# Fitting a minibinder to an acidic face of acyl carrier protein

This site on Pseudomonas acyl carrier protein sets exposed aliphatic side chains among carboxylates, so a partner must cover a greasy surface while accommodating charges that are costly to strip of water. Our candidate is a helical minibinder of 93 residues. All structures and effects on binding here are computed, not measured.

Target sequence: MIMETLEQRVKRVVASELAVDLAQIGNQDSFVGNLGADSLARVELVTALETEFELTIPDDQADSLQTVQQVIDYLRQASEQAVPA

Starting binder: SPQYERVRAAIGSQDPESIRIVQKNIGSLIRFAKRAGDEEGTEFLKVFLGKHNRAAAAGRLRDAFTEAEMREFRRIFTRVARAKEEDERRKRQ

On binder helix 2, Gln23, Ile30, Lys34 and Arg35 rest against target Ser39, Val43, Thr47 and Thr56, respectively, while Arg31 pairs with target Glu50 and Asp59. On binder helix 3, Lys46, Leu49 and Asn53 face the target patch formed by Ser39, Leu40 and Glu44. Each mutant is built on and compared with the incumbent, the best design so far, and its replacements are kept only if it improves the prediction.

## R31K/L49V

Predicted affinity is far lower for R31K/L49V. In the incumbent, binder Arg31 forms salt bridges with target Glu50 and Asp59, hydrogen-bonds to the Ile57 backbone and lies against Val46, while binder Leu49 touches target Leu40. The mutant cannot be placed reliably, and the effects of its replacements cannot be separated.

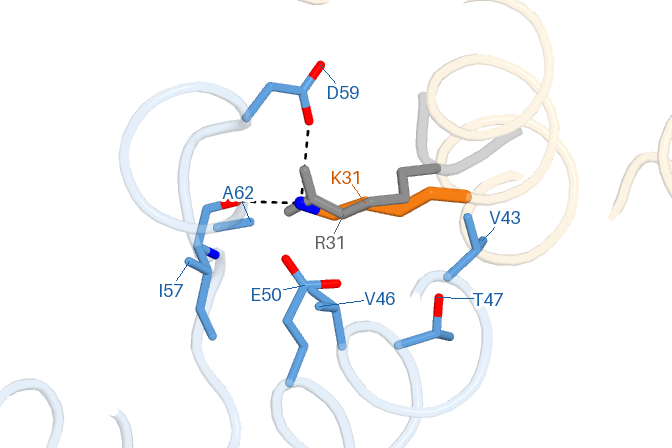
Binder R31K near target Glu50, Ile57 and Asp59, with the old side chain gray, the new one orange and target residues blue. Only one of the repeated predictions is pictured each time, with dashes for its possible hydrogen bonds; a bond that most other predictions lack is treated as absent in the text.

## R31F

The calculation strongly disfavors R31F. No dependable binding geometry emerges. A phenyl ring might still cover target Val46, but it has neither charge nor hydrogen-bond donors, which suggests that the arginine's polar network is what matters here.

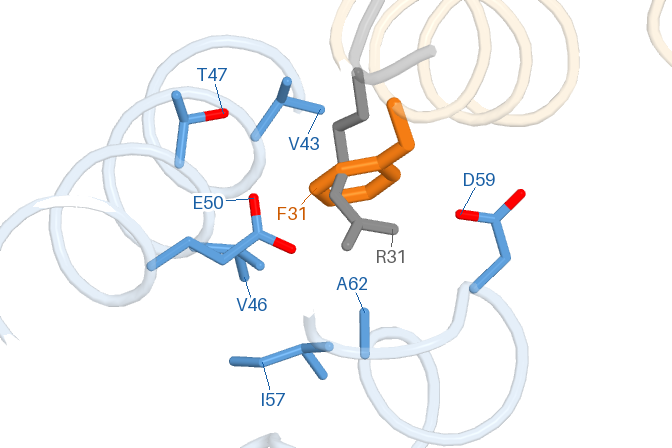
Binder R31F with target Val46, Glu50, Ile57 and Asp59.

## K91E

K91E leaves predicted affinity essentially unchanged. Neither side chain at this position in binder helix 4 makes a persistent target contact, which probably explains why even a charge reversal is tolerated.

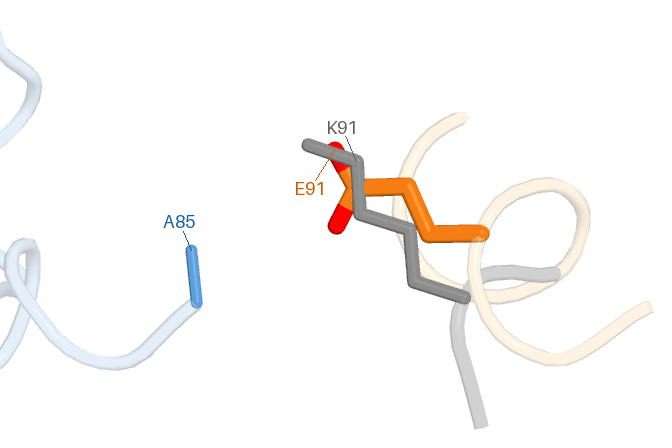
Binder K91E with target Ala85.

## K46N

With K46N, predicted affinity is much lower. Binder Lys46 lies along target Leu40 and Glu44 and forms a salt bridge with the latter, whereas the mutant has no trustworthy docked structure. Short, neutral asparagine presumably replaces neither the aliphatic stem nor the charged tip.

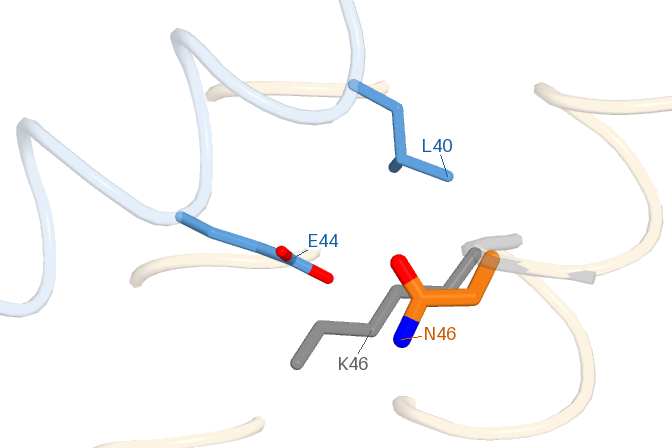
Binder K46N beside target Leu40 and Glu44.

## N53D

N53D is strongly favored and becomes the incumbent. Binder Asn53 hydrogen-bonds to target Ser39; the aspartate bonds to the backbone of both Ser39 and Leu40 and nestles against Asp38 and Ser39. Binder Lys24 and Leu49 also gain packing against target Asp63 and Ser39, respectively.

Target Ser39 and Leu40 begin a helix, where backbone NH groups lack their usual partners and welcome a carboxylate. That capping interaction plausibly outweighs repulsion from nearby target Asp38.

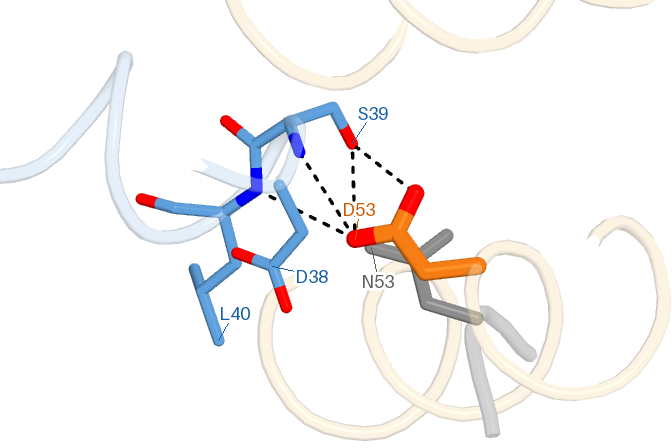
Binder N53D with target Asp38, Ser39 and Leu40.

## G27V

G27V lowers predicted affinity relative to the N53D incumbent. Valine sits against target Val43, which glycine only grazes, but binder Arg31 loses target Val46, and binder Leu49 and Asp53 lose their contacts with target Leu40. The added bulk may prop the helices apart.

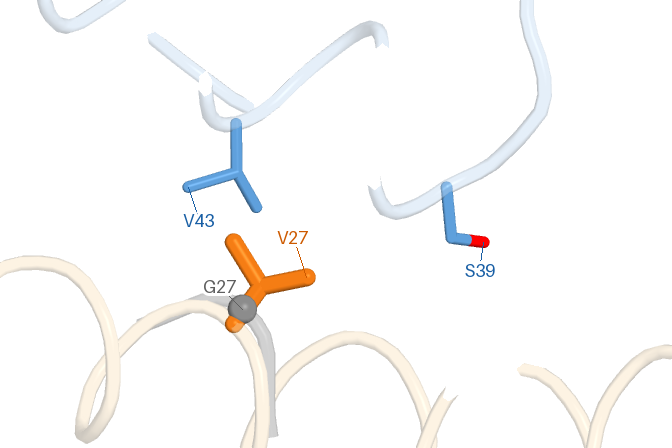
Binder G27V facing target Ser39 and Val43.

## G27I/S28E

The G27I/S28E mutant is disfavored. Isoleucine reaches target Ser39 and Val43, and binder Lys34 gains a hydrogen bond to target Thr47. However, the hydrogen bond from binder Ser28 to target Asp59 gives way to a close approach of like charges. Repulsion, crowding or both could be responsible.

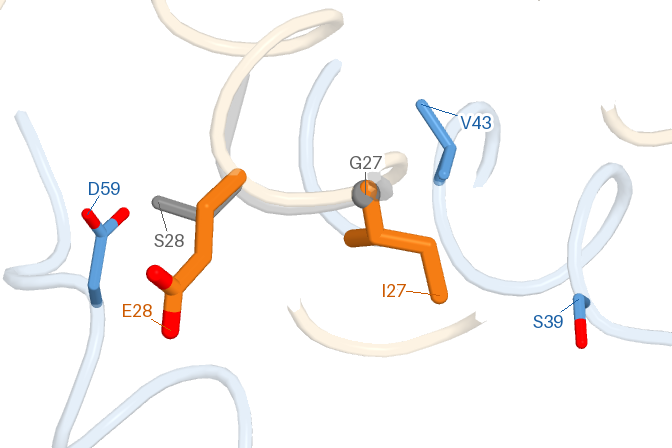
Binder G27I/S28E opposite target Ser39, Val43 and Asp59.

## Q23K

Predicted affinity falls steeply with Q23K. Lysine touches target Ser39 just as glutamine does, and binder Arg35 even gains a salt bridge to target Glu50, so the contacts do not explain the loss. One possibility is that positive charge is unwelcome near target Arg42.

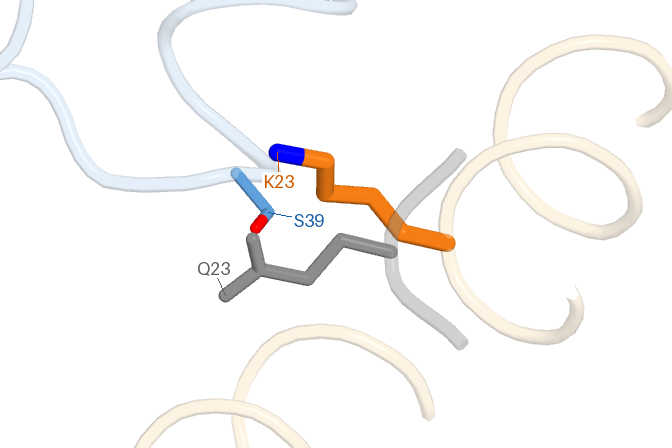
Binder Q23K beside target Ser39.

## L49N

L49N is heavily disfavored by the calculation. In the incumbent, binder Leu49 fits against target Ser39 and Leu40, which asparagine hardly reaches. The likely cost is the loss of nonpolar cover for the target leucine.

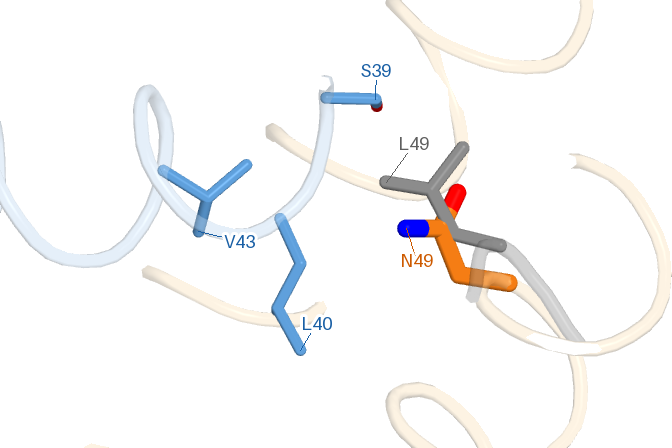
Binder L49N with target Ser39, Leu40 and Val43.

## D53Y

For D53Y, predicted affinity is far lower. Tyrosine still leans on target Asp38 and Ser39 and removes the charge conflict, but the hydrogen bonds to the target's Ser39 and Leu40 backbone disappear. Those bonds appear to be worth more than relief from repulsion.

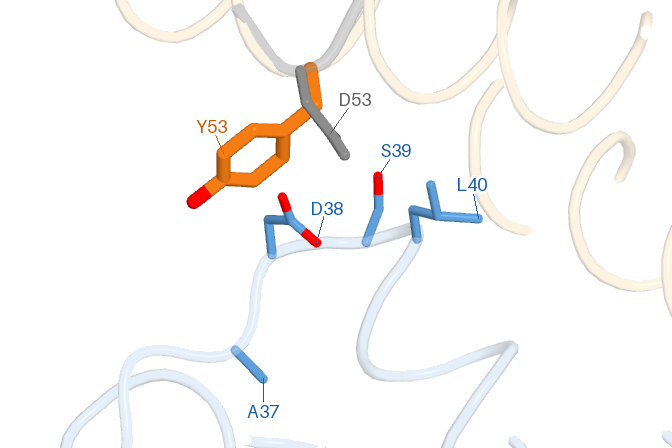
Binder D53Y near target Ala37, Asp38, Ser39 and Leu40.

## I30V/D53E

The calculation strongly disfavors I30V/D53E. Binder Val30 preserves contact with target Val43, and binder Arg35 gains a salt bridge to target Glu50. Binder Glu53 holds the backbone of target Ser39 but misses Leu40. An extra methylene may spoil the cap despite preserving the charge, although I30V could share the blame.

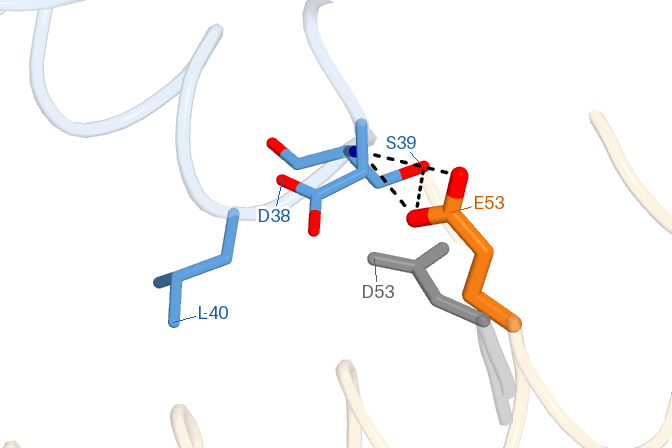
Binder D53E with target Asp38, Ser39 and Leu40.

## R35K

R35K gives a much lower predicted affinity. The lysine trades packing against target Thr56 for a salt bridge with Glu50. Meanwhile, binder Leu49 loses target Leu40, and binder Asp53 loses both its packing against target Ser39 and its bond to the Leu40 backbone. The new ion pair may come at the price of shifting the whole binder.

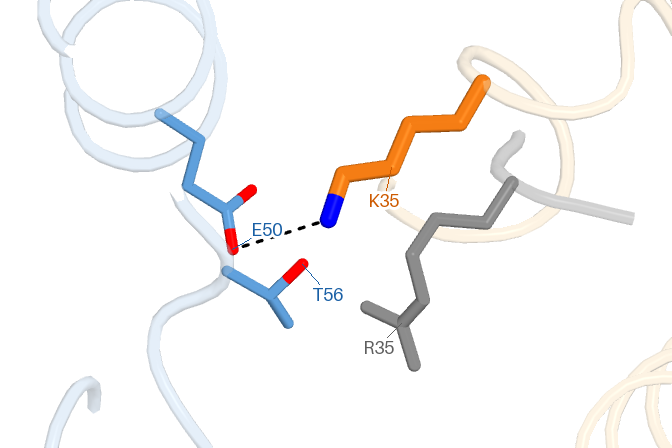
Binder R35K with target Glu50 and Thr56.

## Q14D/Q23E

Predicted affinity is higher with Q14D/Q23E, and both replacements join N53D in the incumbent. Binder Glu23 keeps the contact with target Ser39, adds a hydrogen bond to it and forms a salt bridge with target Arg42, although binder Ser28 loses its hydrogen bond to target Asp59.

Binder position 14, in a loop, has no lasting target contact in either form. Glu23 is therefore the likelier contributor, consistent with the opposite effect of lysine there, but no mutant isolates it.

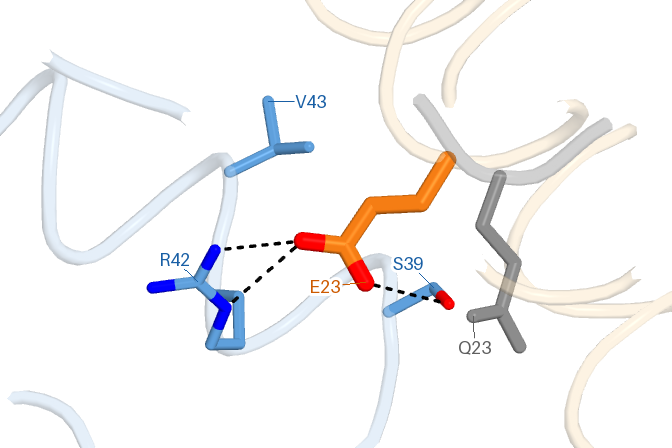
Binder Q23E facing target Ser39, Arg42 and Val43.

## K24L/D53S

K24L/D53S is disfavored against the new incumbent. Leucine makes fuller contact with target Asp63 than lysine does, and binder Ser28 regains its hydrogen bond to target Asp59. Binder Ser53, however, retains only packing against target Asp38. Loss of the helix cap is a reasonable explanation, though K24L may also contribute.

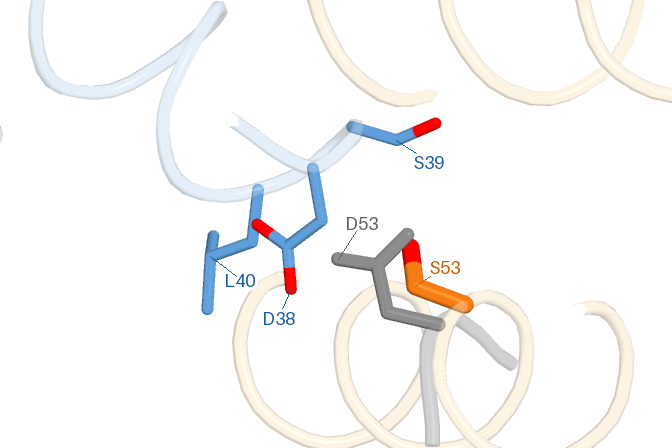
Binder D53S near target Asp38, Ser39 and Leu40.

## S28N/K46L

A large drop in predicted affinity follows S28N/K46L. Binder Asn28 stays against target Asp59, but binder Leu46 only brushes target Leu40 and Glu44 and cannot form the lysine's salt bridge. Binder Glu23 also loses its ion pair with target Arg42, and binder Lys34 and Arg35 slip off target Thr47 and Thr56.

New interactions from binder Lys34 to target Glu44 and from binder Asp53 to target Ser39 evidently do not compensate. Given the K46N result, K46L is the stronger suspect.

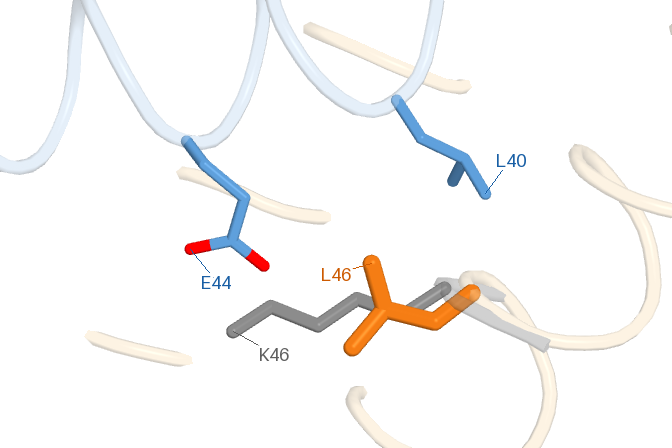
Binder K46L beside target Leu40 and Glu44.

## R31N/L49F

R31N/L49F is strongly disfavored. Its placement on the target is too uncertain to read new contacts. Asparagine cannot reproduce the salt bridges of binder Arg31, and phenylalanine may fit poorly against target Ser39 and Leu40. Every mutant lacking Arg31 shows this uncertainty, which points to the arginine without clearing L49F.

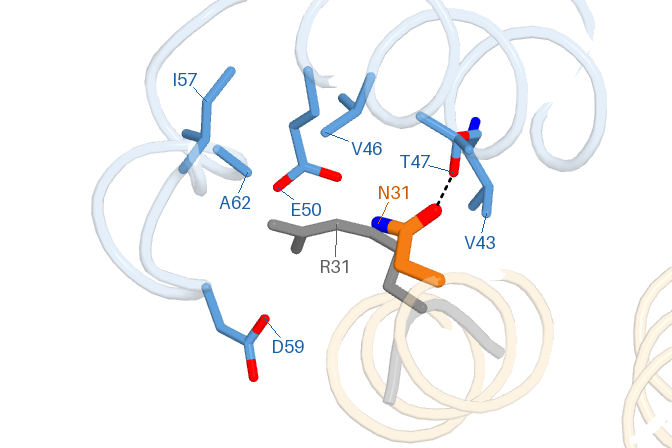
Binder R31N with target Val46, Glu50, Ile57 and Asp59.

## R74E

R74E makes no appreciable difference to predicted affinity and is not kept. Neither residue at this position in binder helix 4 engages the target consistently. Binder Glu88 is no longer close to the like charge of target Asp59, but no benefit is apparent.

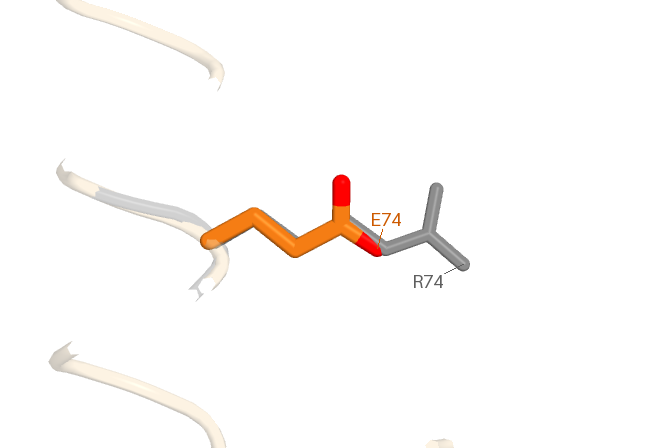
Binder R74E, with no target residue near enough to draw.

## What this target asks of a binder

The best design is Q14D/Q23E/N53D, with a confidently modelled interface and far higher predicted affinity than the start.

Final binder: SPQYERVRAAIGSDDPESIRIVEKNIGSLIRFAKRAGDEEGTEFLKVFLGKHDRAAAAGRLRDAFTEAEMREFRRIFTRVARAKEEDERRKRQ

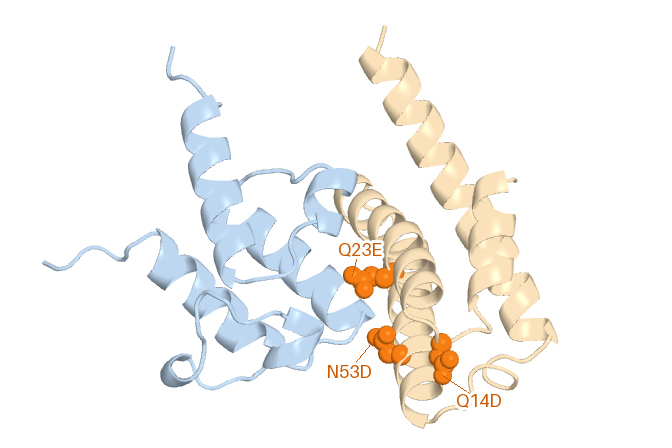
The final complex, with the target pale blue, the binder pale orange and side chains that differ from the start as orange spheres.

The predictions favor charges matched to their immediate surroundings, even if that means adding acids opposite an acidic protein. At binder position 53 they prefer aspartate, apparently to cap the target helix at Ser39 and Leu40. At binder position 23, the preferred design has glutamate paired with target Arg42. They also favor keeping long cationic side chains that combine packing with salt bridges: binder Arg31 at target Val46, Glu50 and Asp59, and binder Lys46 at target Leu40 and Glu44. Binder Leu49 supplies nonpolar cover for target Leu40, and binder Arg35, against target Thr56, is preferred over lysine.

On the binder, the calculations argue against branched bulk in place of Gly27, lysine at 23 and asparagine at 49, while charge reversals at 74 and 91 matter little. A newly gained contact is a poor guide by itself, since several disfavored mutants add one while giving up others at the start of the target helix.